Shaping a minibinder against an LRRCT domain-containing protein

The starting design is a 76-residue minibinder built from helices, short strands and loops. It has no well-defined seat on its target, an LRRCT domain-containing protein from Euarchontoglires, so we begin without contacts to reason from. Nothing here has been tested at the bench: all structures and effects on binding are computed.

Target sequence: MRVIQGSSARLLRLLNSNKFTLIGDNAFTGLSHLQYLFIENNDIWALSKFTFRGLKSLTHLDLRGNALNCDCKVKWLVEWLSHTNTTVAPIYCASPPRFQEHKVQDLPLREFDCITTDFVLYQTLSFPAVSAEPFLYSSDLYLALAQPGASACTILKWDYVERQLRDYDRIPGTCA

Starting design: SKTMTIEEAMDLAMANGYSPTNLSEVFNYIFDYAEEEDVDLVFEADSDDEDEELTIEEIEAFKSQLREVAAERAAQ

Modelled complex:
């Protein structure tokens, strides 16, 4: 006979044997006390690099029996597994074919090159817009914004000194 | 302190609207209840040493036993 004491119950999270395909970036937010996380036997094909942030007390993680796609987006996981004190059972790739049944912990980082056109957040503008059109004029970069309900087209100009878009002009009428 | 068997914990979860076919919700409800009410969850394990921290093998035994009870309840 063994007991799990009530005072220790909050140290565990059992999410195994479900149909999860993804885990949200904030799914484990606020669980800094969590020591055991079981998410095996789901349909998880990808994990965000933010998935395990804040799990400062985590000692055991089970991700077995998922359908991980070991493309370039898995590089952070390979790196995390190599530096973590968390015990993680061997995890195997389901795809792509060249890594099928390979252990994620053993994946060669040098072979994970992403050829990507992914955008990175650079600047947030406080303008609501239904469309945005970049253009060059006299070798300067501009952005034309069509705003909801606006009677004018807002023009921004790239500031090469401050390295950001700035208000430049407003043109009556719509951005056609 | 109060104790609860795996069968009692499963029956409690079902009485509170959790399906035995959705084990993650059952597990999490049972653990939240045990922590809030200061109830010890009793299960079968090879070790009688209650002074030591739970081993992974013991946690897996608990998971397996709860799964067996859940399957029995789902078949009824």
């Amino acid at each position: 006979m063994r007991v799990i004491q009530g005072s220790s119950a909050r140290l565990l999270r059992l999410l195994n044997s479900n149909k999860f395909t993804l885990i949200g970036d904030n799914a484990f937010t606020g669980l800094s006390h969590l020591q055991y996380l079981f998410i095996e036997n789901n349909d998880i094909w990808a994990l965000s690099k933010f998935t395990f942030r804040g799990l400062k007390s985590l000692t055991h993680l089970d991700l077995r029996g998922n359908a991980l796609n070991c493309d370039c987006k898995v590089k952070w996981l390979v790196e995390w597994l190599s530096h973590t004190n968390t015990t993680v059972a061997p995890i195997y790739c389901a795809s792509p074919p060249r890594f099928q049944e390979h252990k994620v912990q053993d994946l060669p980082l040098r072979e994970f090159d992403c050829i990507t056109t992914d955008f990175v957040l650079y600047q947030t503008l406080s303008f609501p817009a239904v469309s945005a059109e970049p253009f060059l004029y006299s070798s300067d970069l501009y952005l034309a914004l069509a705003q909801p309900g606006a009677s004018a087209c807002t023009i921004l100009k790239w500031d090469y000194v401050e390295r950001q878009l700035r208000d430049y002009d407003r043109i009556p009428g719509t951005c056609a | 302190s109060k104790t609860m068997t795996i069968e009692e914990a499963m029956d409690l979860a079902m009485a509170n609207g959790y399906s035995p076919t959705n084990l993650s919700e059952v597990f999490n409800y049972i653990f939240d209840y045990a922590e809030e009410e200061d109830v010890d969850l009793v299960f079968e394990a090879d070790s009688d040493d209650e002074d030591e921290e739970l081993t992974i093998e013991e946690i897996e035994a608990f998971k397996s036993q709860l799964r067996e009870v859940a399957a029995e309840r789902a078949a009824q």

Each step makes replacements in the binder and is compared with the current lead, the best design so far.

We begin with F43E in the binder's second strand and I56Q and K63L in its third helix. The variant ranks lower. Two hydrophobic side chains become polar and a lysine loses its charge, but neither design settles into a reliable pose, so contacts cannot explain the drop.

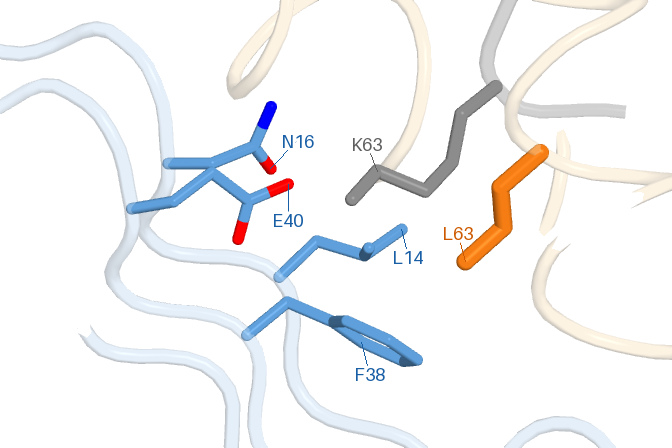
K63L near target L14, N16, F38 and E40, with the old side chain gray, the new one orange and target residues blue. These views use one predicted model apiece and draw its polar contacts as dashes; only those that persist from model to model count as bonds in the text.

The second step pairs D40F in the second strand with I59R in the third helix, and the result is inferior by the score. One position trades a charge for a ring, the other a hydrophobic group for a charge. Placement remains uncertain, and we cannot say which replacement hurts.

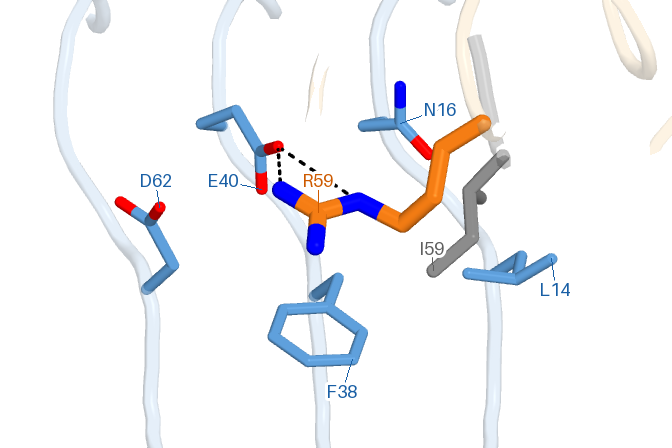
I59R with target L14, N16, F38, E40 and D62, the old binder laid onto the new pose.

Next come D32L in the second helix and the loop replacements A45F and E53D. The ranking is essentially unchanged. In this variant, binder F45 makes a backbone hydrogen bond with target M1, D53 grazes target R2, and L32 finds no lasting partner. These contacts with the start of the target chain bring no advantage, and the starting design remains the current lead.

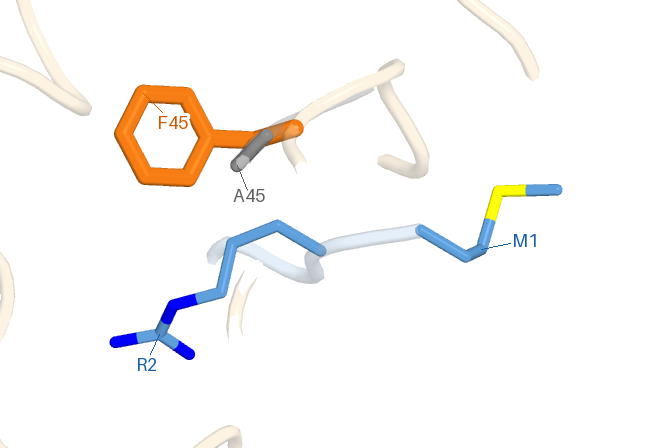
A45F beside target M1 and R2.

Step four makes F31M and E35A, both in the second helix. The modelled interaction gets stronger, and the binder now has a defined pose. Its M31 rests against target I4 and A9, and its A35 against target R10. Flexible methionine may fit this small hydrophobic patch more easily than a rigid ring, while alanine favors a helix and allows a close approach. The credit belongs to the pair, and both are carried forward.

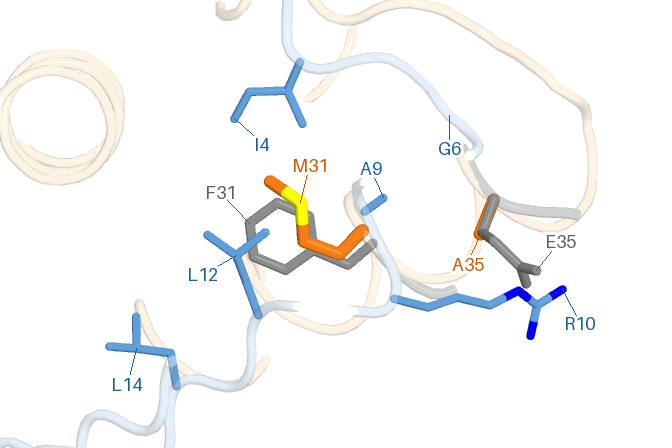
F31M and E35A with target I4, G6, A9, R10, L12 and L14.

With the loop replacements A45I and E52S, the score holds about level. Binder I45 lies against target R2, as alanine did, and adds a backbone hydrogen bond with target M1. Position 52 hydrogen-bonds to R2 through its backbone, which serine can do as well as glutamate. The current lead stays.

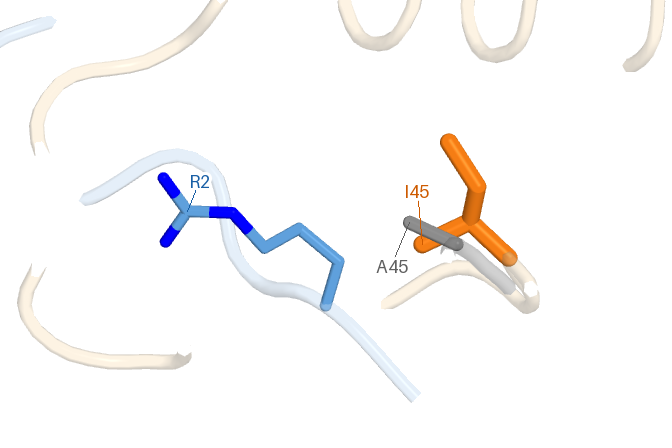
A45I next to target R2.

Step six tries A45Y and D49E in the same loop, and the variant ranks about the same. The tyrosine gives up alanine's contact with target R2 and makes the backbone bond with target M1, while position 49 loses its faint touch on R2. Extra bulk at 45 seems to offer little, and neither replacement is kept.

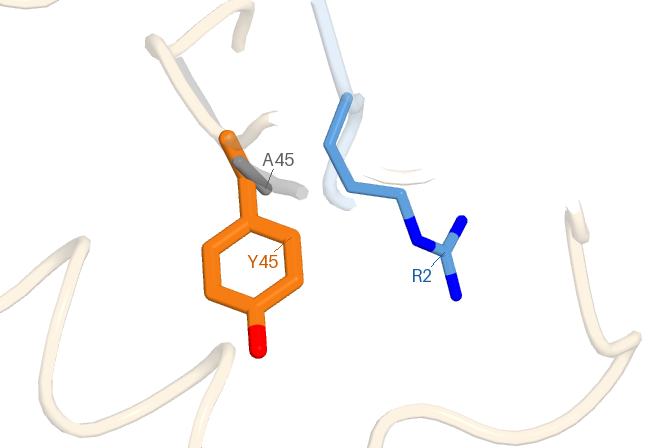
A45Y next to target R2.

Now take N28H in the second helix and K63Y in the third. The modelled interaction gets much weaker, and the pose is no longer dependable. In the current lead, binder N28 lies against target R13 and L14 and hydrogen-bonds to the L14 backbone, while K63 forms a salt bridge with target E40. Histidine changes the hydrogen-bonding geometry and tyrosine has no positive charge, so either could be responsible.

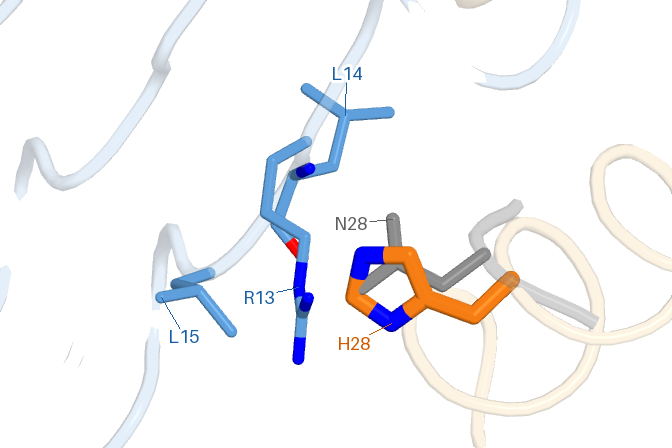
N28H with target R13, L14 and L15.

Step eight combines F27A and D32S in the second helix with D51Q in the loop. This design ranks higher and becomes the current lead, although the contacts do not explain why. Binder A27 still touches target L14 but no longer reaches L12. S32 gives up the salt bridge with target R13, and Q51 keeps a backbone hydrogen bond to target R2. Binder S24 and N28 also lose contacts around target R13 and L14, and binder E60 comes near the like-charged target E40. Perhaps removing the ring lets the helix sit more comfortably.

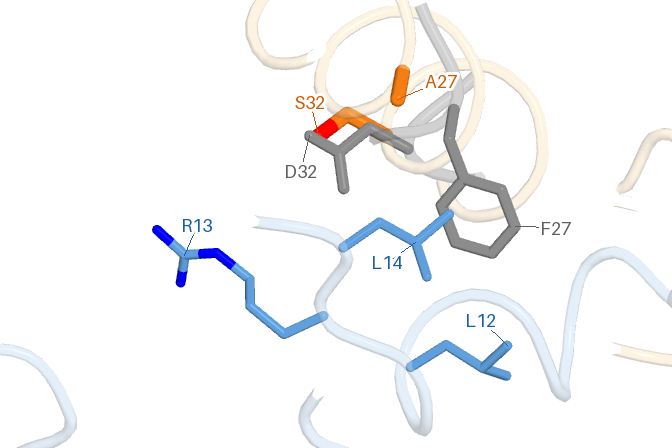
F27A and D32S with target L12, R13 and L14.

The following step introduces F43T in the second strand, D49Q in the loop and F62T in the third helix. It is far inferior by the score, and the binder loses its defined position. Binder F43 had paired its backbone with target R2 and covered R2, V3 and I4, while F62 lay against target I4 and L14. Position 49 had no regular partner. Small, polar threonines probably cannot fill the space of these rings, either at the interface or within the binder's own fold.

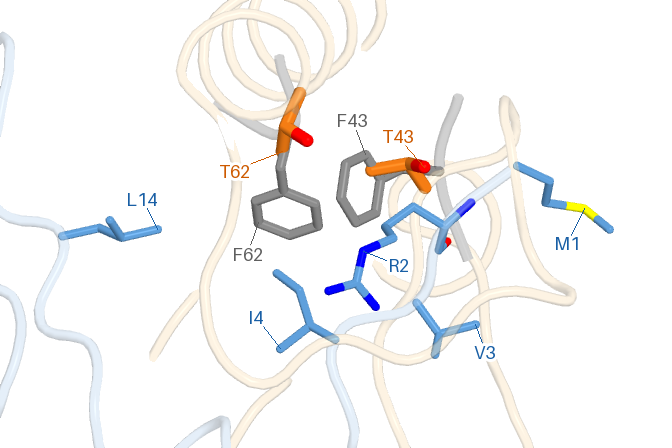
F43T and F62T with target M1, R2, V3, I4 and L14, the variant laid onto the earlier design's pose.

In step ten, S32D restores the aspartate in the second helix and V42A trims the second strand. The modelled interaction strengthens, and both enter the current lead. Binder D32 only brushes target R13, and A42 keeps valine's contact with target M1 while losing V3. Opposite charges attract even without close contact, which may help, but the contacts offer no firm explanation.

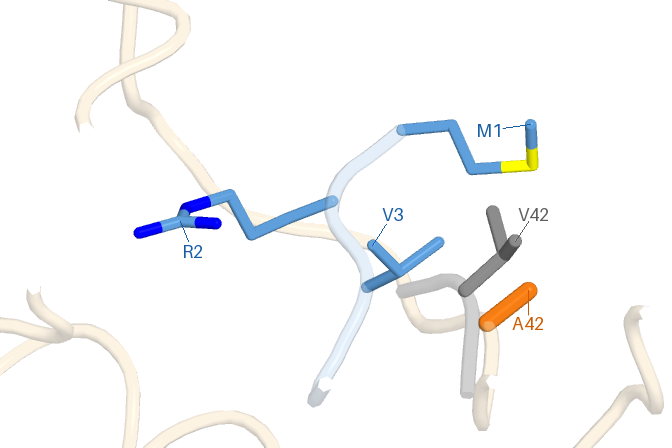
V42A with target M1, R2 and V3.

F43L in the strand, together with E53S in the loop, gives a design that ranks lower. Leucine keeps the backbone pairing and touches target R2 and I4, but misses V3. Serine loses the backbone hydrogen bond from position 53 to R2, and binder Q51, L54 and E58 also let go of that arginine. New contacts with target L12, L14 and Y36 apparently do not compensate for a looser hold on the target's first strand.

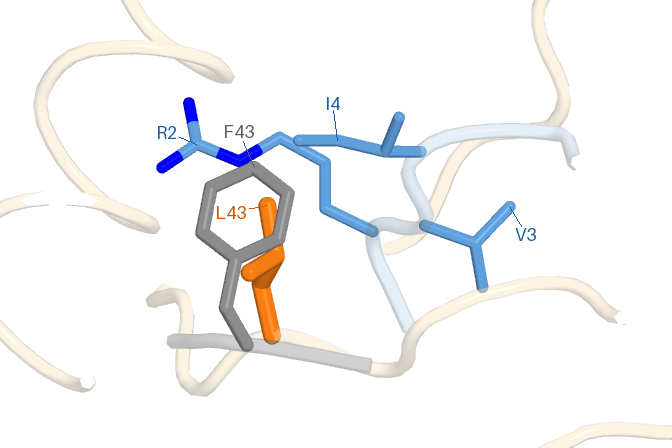
F43L against target R2, V3 and I4.

Step twelve places I56Y and E60L in the third helix. The pair is superior by the score and is carried forward. Isoleucine touched target Y36 and H60, and the larger tyrosine reaches F38 as well. Binder E60 sat near the acidic target residues E40 and D62, whereas leucine removes that repulsion and lies against F38. Both plausibly suit an aromatic patch with an acidic border. Elsewhere, binder S24, M31 and L54 gain contacts, while I59, F62 and K63 lose some.

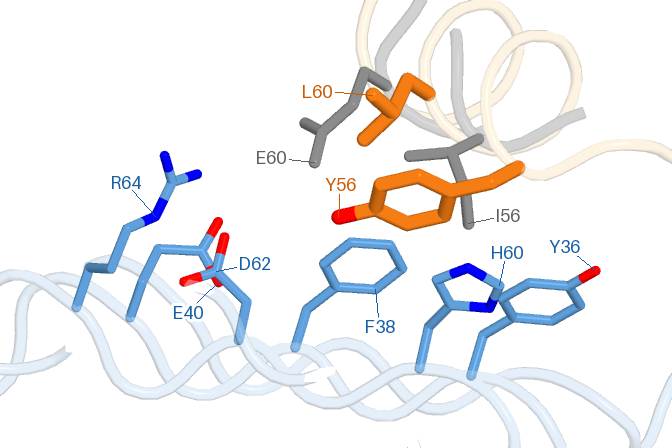
I56Y and E60L with target Y36, F38, E40, H60, D62 and R64.

When F43I in the strand is combined with K63L in the third helix, the modelled interaction weakens sharply and no reliable pose survives. Isoleucine lacks the broad ring that covered target R2, V3 and I4. Binder K63 had laid its hydrocarbon stem on target L14 and F38 and paired its charged tip with E40; leucine can imitate only the stem. Every variant that changes either position has fared worse, though none separates their contributions.

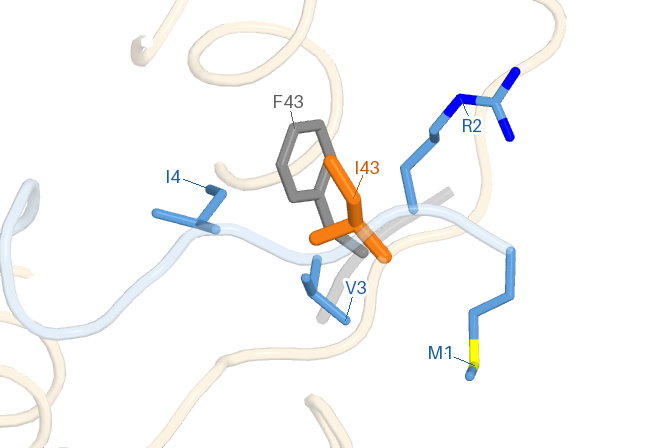
F43I with target M1, R2, V3 and I4.

Step fourteen makes S24V in the second helix and E44D just beyond the strand. The design ranks far lower. Binder S24 hydrogen-bonded to target N18 and the backbone of L14, whereas valine, lacking a hydroxyl, merely rests against L15 and N18. Position 44 grazes target M1 with either acid. The lost hydrogen bonding is the likelier cause, though not a proven one.

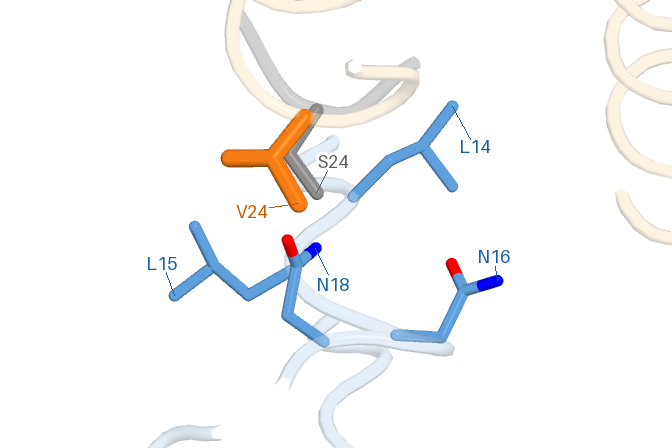
S24V with target L14, L15, N16 and N18.

Then come A45S and E53P in the loop, with R67E in the third helix. The modelled interaction gets stronger, and all three are kept. Binder S45 touches target R2 as alanine did. P53 loses the backbone hydrogen bond to R2, though proline may stiffen the loop. R67 had no consistent partner, but E67 hydrogen-bonds to target N16, a plausible source of the gain. Binder S24 loses its bond to the target L14 backbone and keeps the one to N18, so the former appears dispensable.

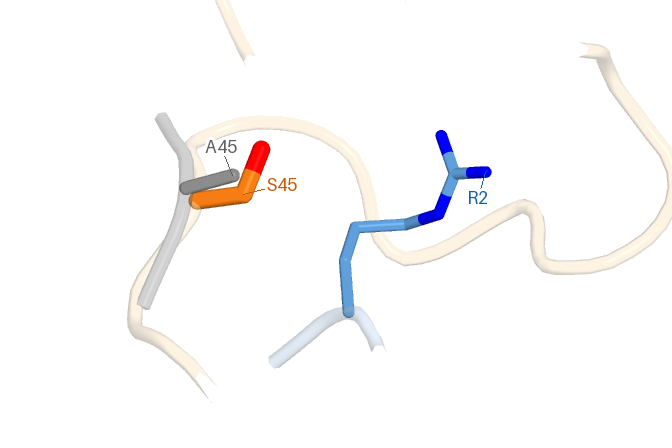
A45S beside target R2.

This design is the best overall. It ranks far higher than the start and has a confidently predicted interface, with F27A, F31M, E35A, V42A, A45S, D51Q, E53P, I56Y, E60L and R67E in place.

Final design: SKTMTIEEAMDLAMANGYSPTNLSEVANYIMDYAAEEDVDLAFESDSDDEQEPLTYEEILAFKSQLEEVAAERAAQ

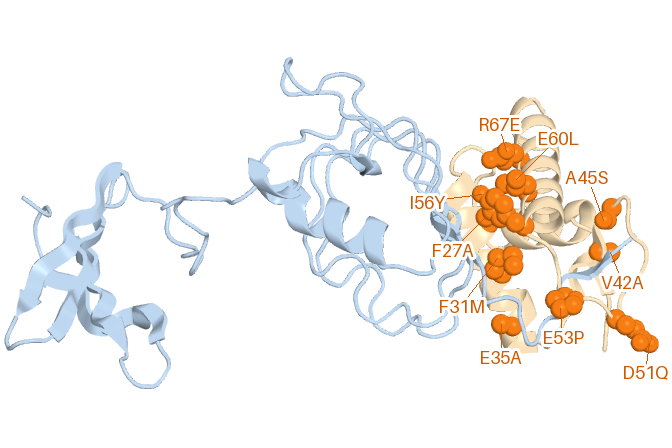
The whole final complex, target pale blue and binder pale orange, with side chains that differ from the start as orange spheres.

For this target, the predictions favor a binder strand that pairs backbones with the start of the target chain, through binder V39, L41 and F43. They favor phenylalanine at 43, with M31 and F62 helping to cover target I4 and L12, and small residues at 27 and 35. Target Y36, F38 and H60 suit an aromatic residue at binder 56 and aliphatic ones at 59 and 60.

Around this core, the favored design matches charges: binder E50 and E58 with target R2, E36 with R10, D32 with R13, and K63 with E40. Binder S24 and E67 supply hydrogen bonds to target N18 and N16, while position 45 tolerates varied side chains. Since replacements always came in groups, each preference is an inference. The predictions argue against shrinking the rings at binder 43 and 62, removing the charge at 63 or the hydroxyl at 24, and placing an acid at 60 beside the target's own acids.